Side-chain changes in a nanobody against an SgcJ/EcaC family oxidoreductase

The target was an SgcJ/EcaC family oxidoreductase from Actinomycetota, possibly one domain of the full protein. Its site comprised an aromatic-rich pocket between helices and strands, together with the surrounding loops.

Target: MDEFIGLFREDAIWTTGGGKPLLGRPAIAEFTAKVLPGAMRDGTVTYEVVHVLFIRPDVAAVKVRQRYLTVDGELTGEGSPMYVMSKENGRWLLTANQNTVVAAD

Starting nanobody: QVQLQESGGGLVQPGGSLRLSCAASGFTSDDYAMRWYRQAPGEEREFVAFIFPAFGTTNYADSVKGRFTISRDNGKNTLYLQMNSLKPEDTAVYFCVATLDFFPPSWGQGTQVTVSS

Co-folded model of the target and the binder:
Amino acid sequence: MDEFIGLFREDAIWTTGGGKPLLGRPAIAEFTAKVLPGAMRDGTVTYEVVHVLFIRPDVAAVKVRQRYLTVDGELTGEGSPMYVMSKENGRWLLTANQNTVVAAD
Amino acid sequence: QVQLQESGGGLVQPGGSLRLSCAASGFTSDDYAMRWYRQAPGEEREFVAFIFPAFGTTNYADSVKGRFTISRDNGKNTLYLQMNSLKPEDTAVYFCVATLDFFPPSWGQGTQVTVSS
Repeated sequence: MDEFIGLFREDAIWTTGGGKPLLGRPAIAEFTAKVLPGAMRDGTVTYEVVHVLFIRPDVAAVKVRQRYLTVDGELTGEGSPMYVMSKENGRWLLTANQNTVVAAD
Repeated sequence: QVQLQESGGGLVQPGGSLRLSCAASGFTSDDYAMRWYRQAPGEEREFVAFIFPAFGTTNYADSVKGRFTISRDNGKNTLYLQMNSLKPEDTAVYFCVATLDFFPPSWGQGTQVTVSS
């Protein structure tokens, strides 16, 4: 939990694949606590960096492909988020993320 | 904690109908993208139907289009699959799947559907 929340800048924006806006780290933490399953042992999600667009040397838009996989490695869904990253004190933080649910096959 | 439980499977003759349910606990179902998959013996898992979060736009595998309908009940945290005009090739264990942004998928235990004369 704390490591995940620590990826976000304090004033970060998370828009879910369903269009729900979460504004700032407190709202992100509250939502995460409500929706995070206790034992998520039946799969993984992978992240592929498709493209990095540097807006400034310390600000980047990162296009990502997510693949949701069963424990056997079978594809069971995809996401196509955009992450806006900003570098603060030598550390890249997730400043905004816009999620897109990709329709199945 | 997110947990999914399928029900409503059974034995039915070709041309018959069944309605599968997937009860969800630990989350509001409209936050998640929800899917049905199926797996026949000796086969790989196969996509069946998808419903988008929130607005409920749907998508189906070609093999079930026009026969199956995915839906959700906002008040019951439950996903449904209405299966009409069932064929022997629809015989499989049916699983519901939930996905949300950063988090790994959640799968149900499955419910058996058998279409046999």

Both chains are numbered sequentially, without an antibody numbering scheme. All structures and effects here came from computation, and none was measured. Each mutant was built on and compared with the baseline, the best design up to that point.

1. P104->W replaced a CDR3 proline that lay against target M40, G43, T44 and V45. Predicted affinity decreased sharply, and no reliable complex could be modelled. The indole was probably too large here, and the loop may also have needed proline's rigidity.

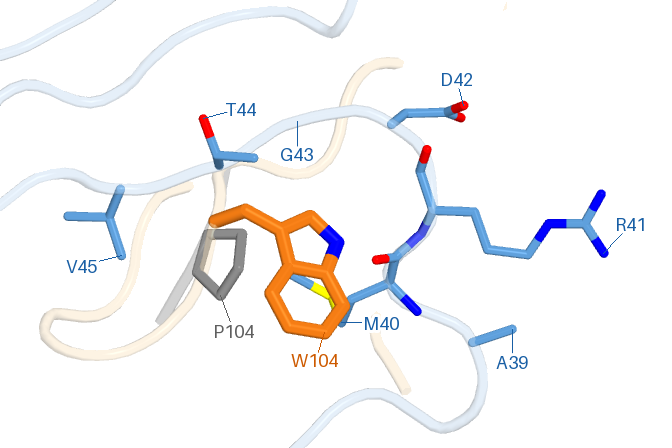
P104->W near target M40, G43, T44 and V45, with the old side chain gray, the new one orange and target residues blue. In every panel, a dashed line is a polar contact in that particular model; the text follows the consensus of the predictions, so the two can differ.

2. D31->G and Y32->N in CDR1 came with D101->N in CDR3. D31 had a salt bridge to target K20, Y32 hydrogen-bonded to the target V35 backbone, and D101 bonded to target W14, N99 and the G17 backbone. The set was predicted to impair binding severely, leaving the pose uncertain. Asparagine trades one of aspartate's acceptor oxygens for a donor, which could have disrupted that network, though the CDR1 changes may have contributed.

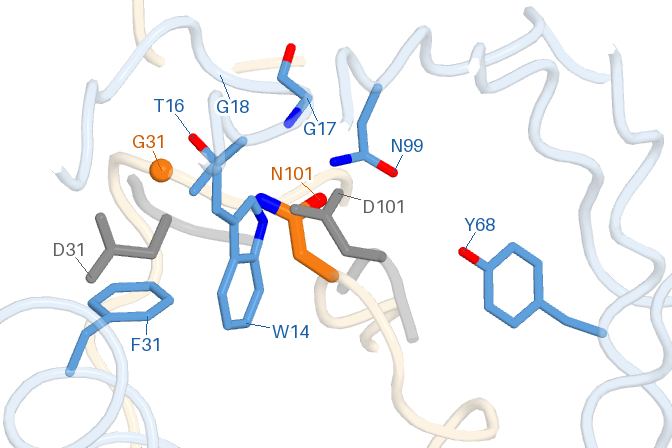
D101->N and D31->G near target W14, G17, F31 and N99.

3. L100->T changed a CDR3 leucine resting on target F31 and V35. A large decrease in predicted affinity followed, with no dependable pose. Threonine, shorter and more polar, probably could not cover this hydrophobic patch.

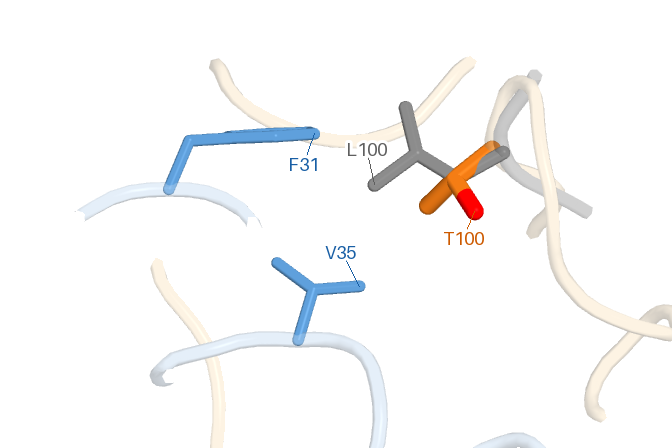
L100->T beside target F31 and V35.

4. L100->E and D101->E altered both that leucine and the hydrogen-bonding aspartate next to it. Together they were predicted to impair binding badly, and the nanobody could not be placed with confidence. Either a charge against the hydrophobic patch or a carboxylate overshooting its partners could have been responsible.

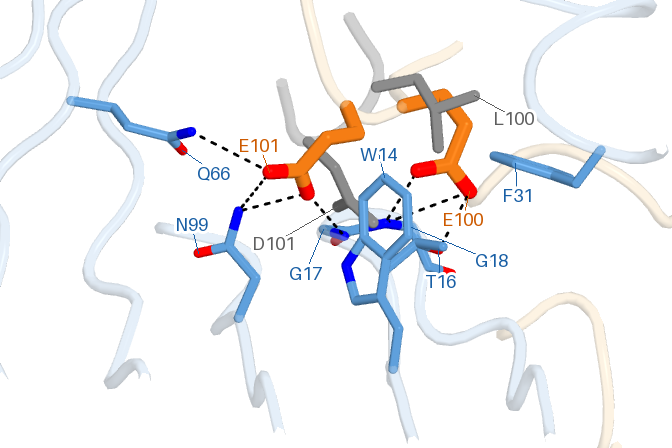
L100->E and D101->E near target W14, F31 and N99.

5. F50->D and F52->L replaced CDR2 rings lying on target V101 and A103, while V97->L enlarged a CDR3 residue touching target T76. Predicted affinity was essentially unchanged. D50 and L52 only grazed the target, and L97 still met T76. The rings therefore seemed dispensable, unless the leucine at 97 offset their loss.

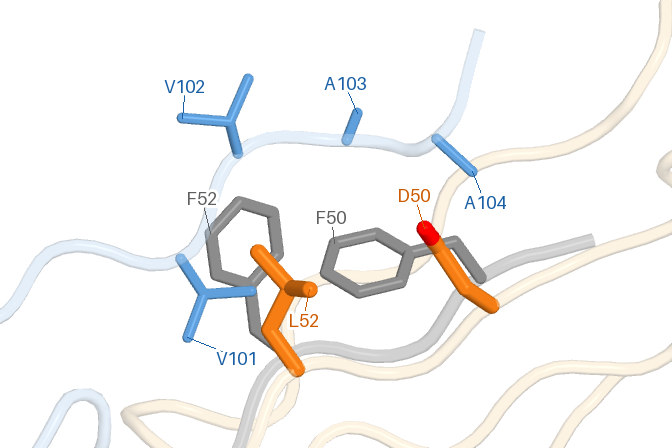
F50->D and F52->L beside target V101 to A104.

6. V97->N put an amide in place of the valine against target T76. This was predicted to leave binding about the same. N97 hardly reached T76, and binder D31 exchanged its salt bridge with target K20 for a hydrogen bond to target T16. Valine's packing apparently contributed little.

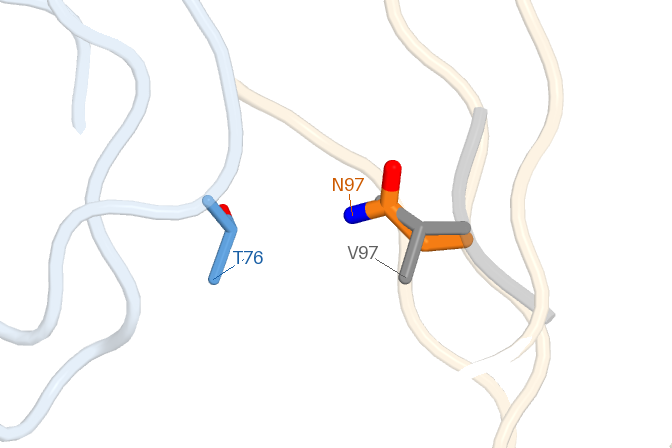
V97->N beside target T76.

7. Y32->W removed the hydroxyl that bonded to the target V35 backbone, and F50->M replaced a ring on target V101 and A103. Predicted affinity increased, making this the baseline. W32 brushed target V35 and P37, M50 lay on A103, and binder F103 gained contact with P37. These contacts did not clearly explain the gain, and neither substitution was tested alone.

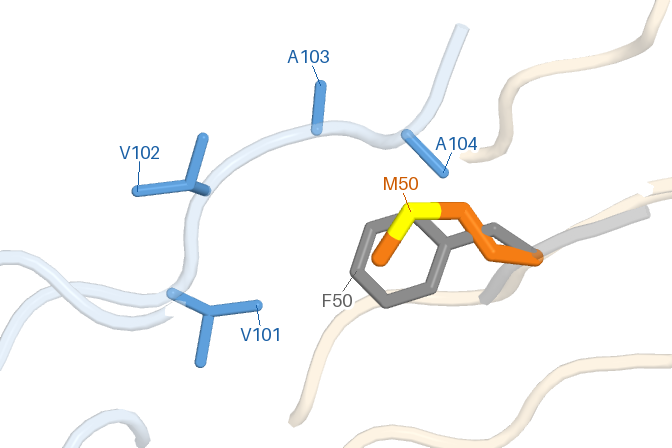
F50->M beside target V101 to A104.

8. G26->P changed a CDR1 glycine that skimmed target K34, and T99->Q lengthened a CDR3 residue on target Y68. The pair was predicted to impair binding. P26 pressed on K34, and Q99 reached target V101 and bonded to the E78 backbone, but binder F52 and P53 lost contacts. The additions may have come at the cost of loop strain or a displaced CDR2.

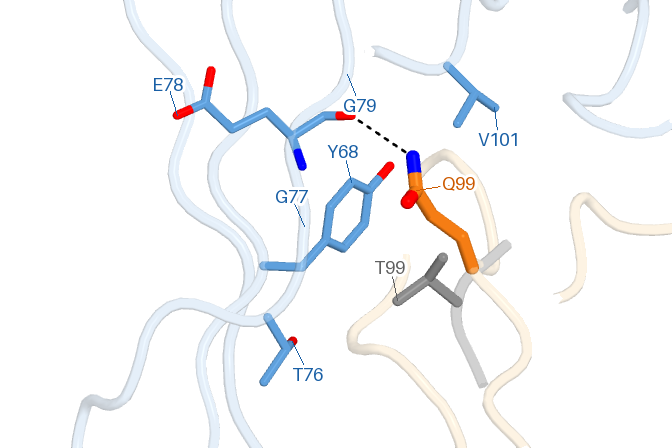
T99->Q near target Y68, E78 and V101.

9. V97->T swapped a methyl for a hydroxyl at the contact with target T76. It was predicted to improve binding and was carried forward. T97 kept the packing and added a hydrogen bond to the T76 backbone, while binder S106 gained one to the target G38 backbone. Threonine likely worked by offering a donor within valine's shape, which asparagine could not do.

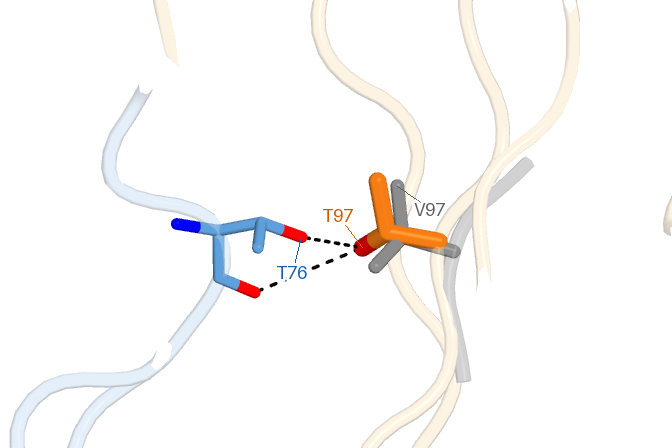
V97->T beside target T76.

10. D31->S removed a carboxylate now paired with target K20 and K34, and P53->S replaced a CDR2 proline on target G18 and V101. Predicted affinity decreased. The serines made only glancing contact, with target F31 and G18 respectively. Losing the salt bridges was a plausible cause, although this mutant could not separate the substitutions.

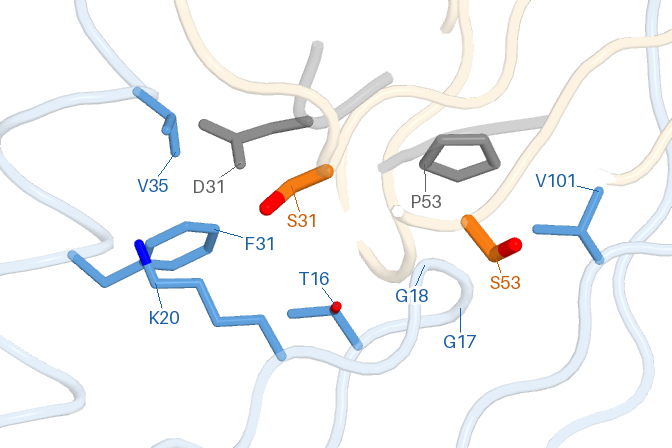
D31->S and P53->S near target G18, K20, F31 and V101.

11. F52->T, P53->S and F55->G reworked CDR2, where F52 touched target V101 and A103, P53 touched G18 and V101, and F55 had no lasting contact. The combination was predicted to improve binding and became the baseline. CDR2 lost contacts, but binder Q3 and F27 engaged target P37. A slimmer loop may have let the nanobody settle better. Since P53->S was tolerated here, D31->S became the likelier culprit in mutant 10.

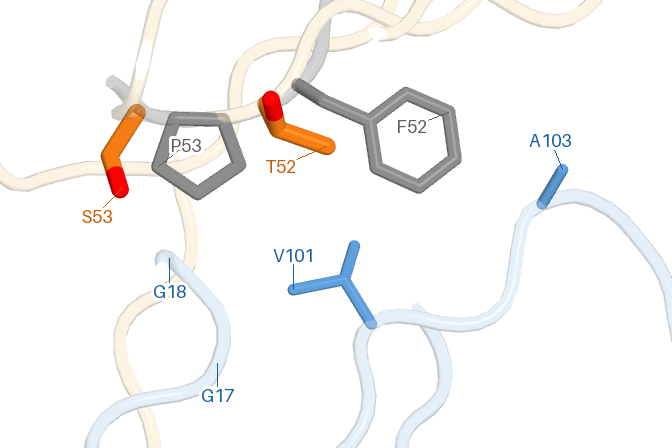
F52->T and P53->S near target G17, G18, V101 and A103.

12. S106->F replaced a CDR3 serine that bonded to the target G38 backbone and touched M40. Predicted affinity decreased steeply. The ring lay on target A39 and R41, while binder Q3 and F27 lost their hold on P37. Besides removing the hydroxyl, the substitution probably pushed this edge out of position.

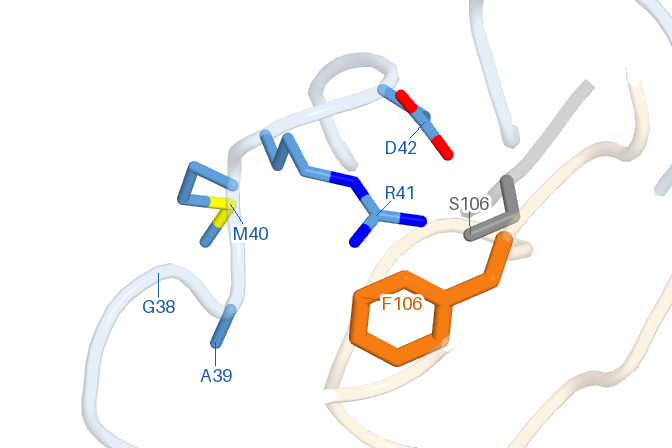
S106->F beside target G38 to D42.

13. F103->R changed a CDR3 ring nestled among target F4, W14, T32, V35 and L36. Binding was predicted to be greatly impaired, and no trustworthy pose emerged. Burying a charge in this largely nonpolar pocket was the likely problem.

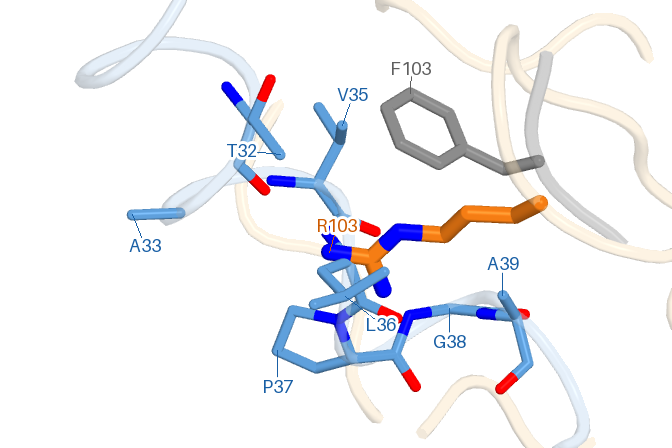
F103->R near target T32, V35 and L36.

14. F102->W enlarged a CDR3 ring enclosed by target F4, F8, W14, Y83, L94 and N97. It came with P105->M, at a proline that touched target G43 and Y68 and shared a backbone hydrogen bond with M40. Predicted affinity decreased drastically, with the complex left unresolved. An overfilled pocket, a loosened loop or both could account for it.

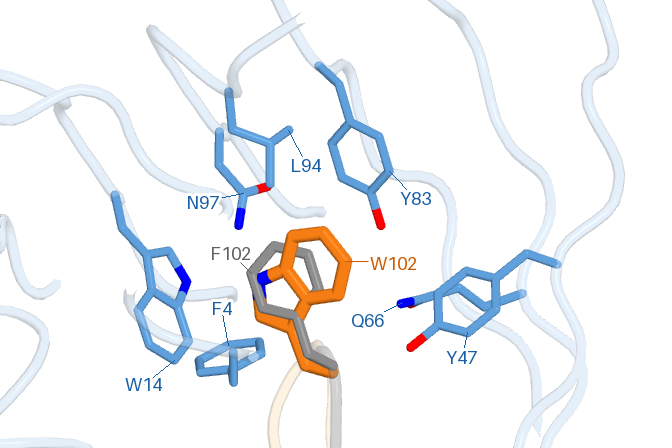
F102->W among target F4, W14, Y83, L94 and N97.

15. D101->F replaced the aspartate bonded to target W14, N99 and G17. On its own, this was predicted to impair binding heavily, and the model gave no credible pose. A bulky ring with no acceptors presumably left those donors unsatisfied, consistent with the earlier mutants containing N101 or E101.

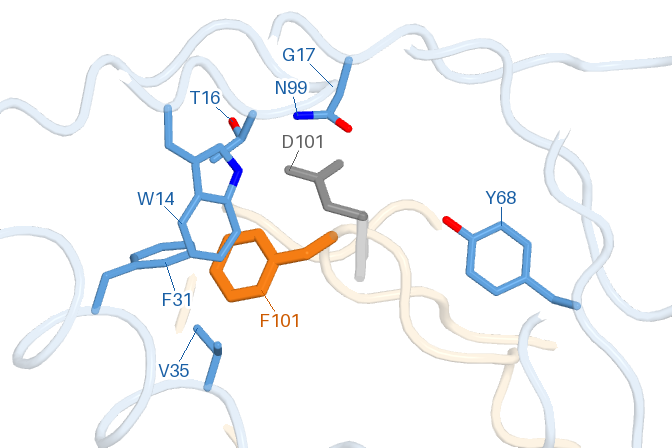
D101->F near target W14, T16, G17 and N99.

16. T97->H exchanged the threonine bonded to the target T76 backbone for an imidazole. The result was a large decrease in predicted affinity. H97 still hydrogen-bonded to T76, but binder R35 lost target G77 and E78, and binder E44 came close to the like-charged target E74. As leucine and asparagine had been tolerated on an earlier baseline, the rigid ring may have been what shifted this flank.

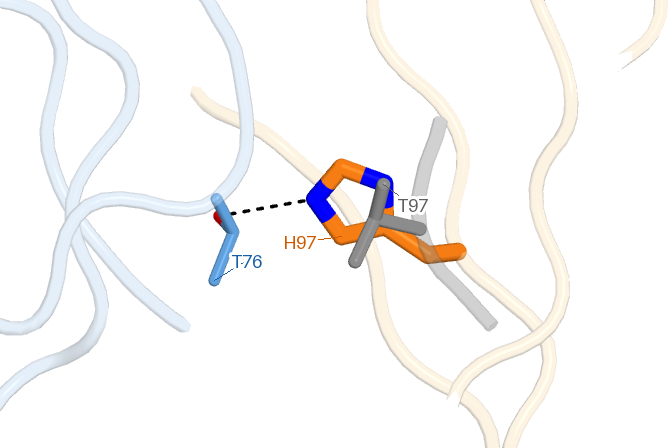
T97->H beside target T76.

17. L100->F enlarged the leucine on target F31 and V35, and P104->A trimmed the proline now on target A39 and G43. These were predicted to impair binding substantially. F100 kept V35 but lost F31, A104 touched G43 and T44, and binder Q3 and F27 left target P37. Either change could have reseated CDR3.

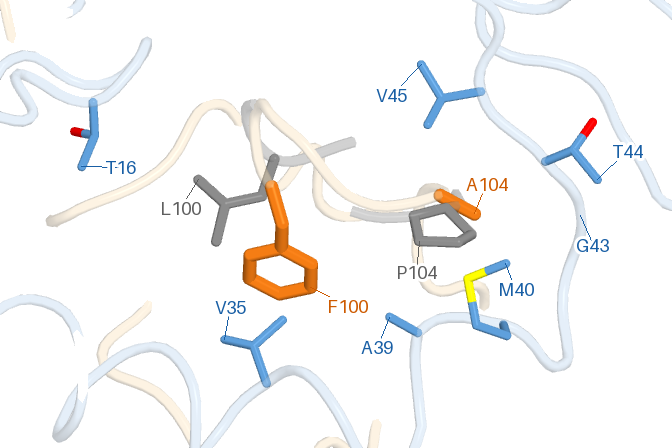
L100->F and P104->A near target V35, A39, G43 and T44.

Mutant 11 was the best overall, carrying Y32->W, F50->M, F52->T, P53->S, F55->G and V97->T. Its interface was modelled with confidence, and its predicted affinity was far above that of the starting nanobody.

Final nanobody: QVQLQESGGGLVQPGGSLRLSCAASGFTSDDWAMRWYRQAPGEEREFVAMITSAGGTTNYADSVKGRFTISRDNGKNTLYLQMNSLKPEDTAVYFCTATLDFFPPSWGQGTQVTVSS

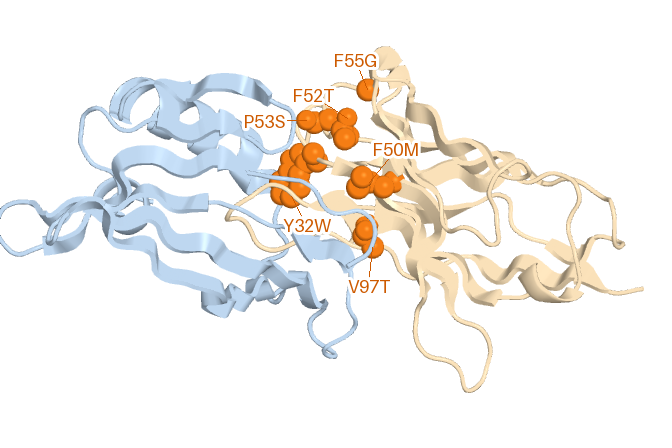
The final complex, with the target pale blue, the nanobody pale orange and side chains that differ from the start as orange spheres.

For this target, the predictions favored an interface carried by CDR3. That meant leucine at binder position 100 for the hydrophobic patch, aspartate at 101 for the pocket's hydrogen-bond donors, and phenylalanines at 102 and 103 for its nonpolar walls. Prolines at 104 and 105 and a small hydroxyl at 106 suited the rim, though 102 and 105 were only changed together.

Around that core, the predictions favored threonine at 97 facing the target T76 backbone and probably an acid at 31 near target K20 and K34. Smaller residues at 52, 53 and 55 helped as a group, as did W32 with M50. They argued against polar or charged replacements at 100 and 103, losing the aspartate at 101, and bulky rings at 97, 104 or 106.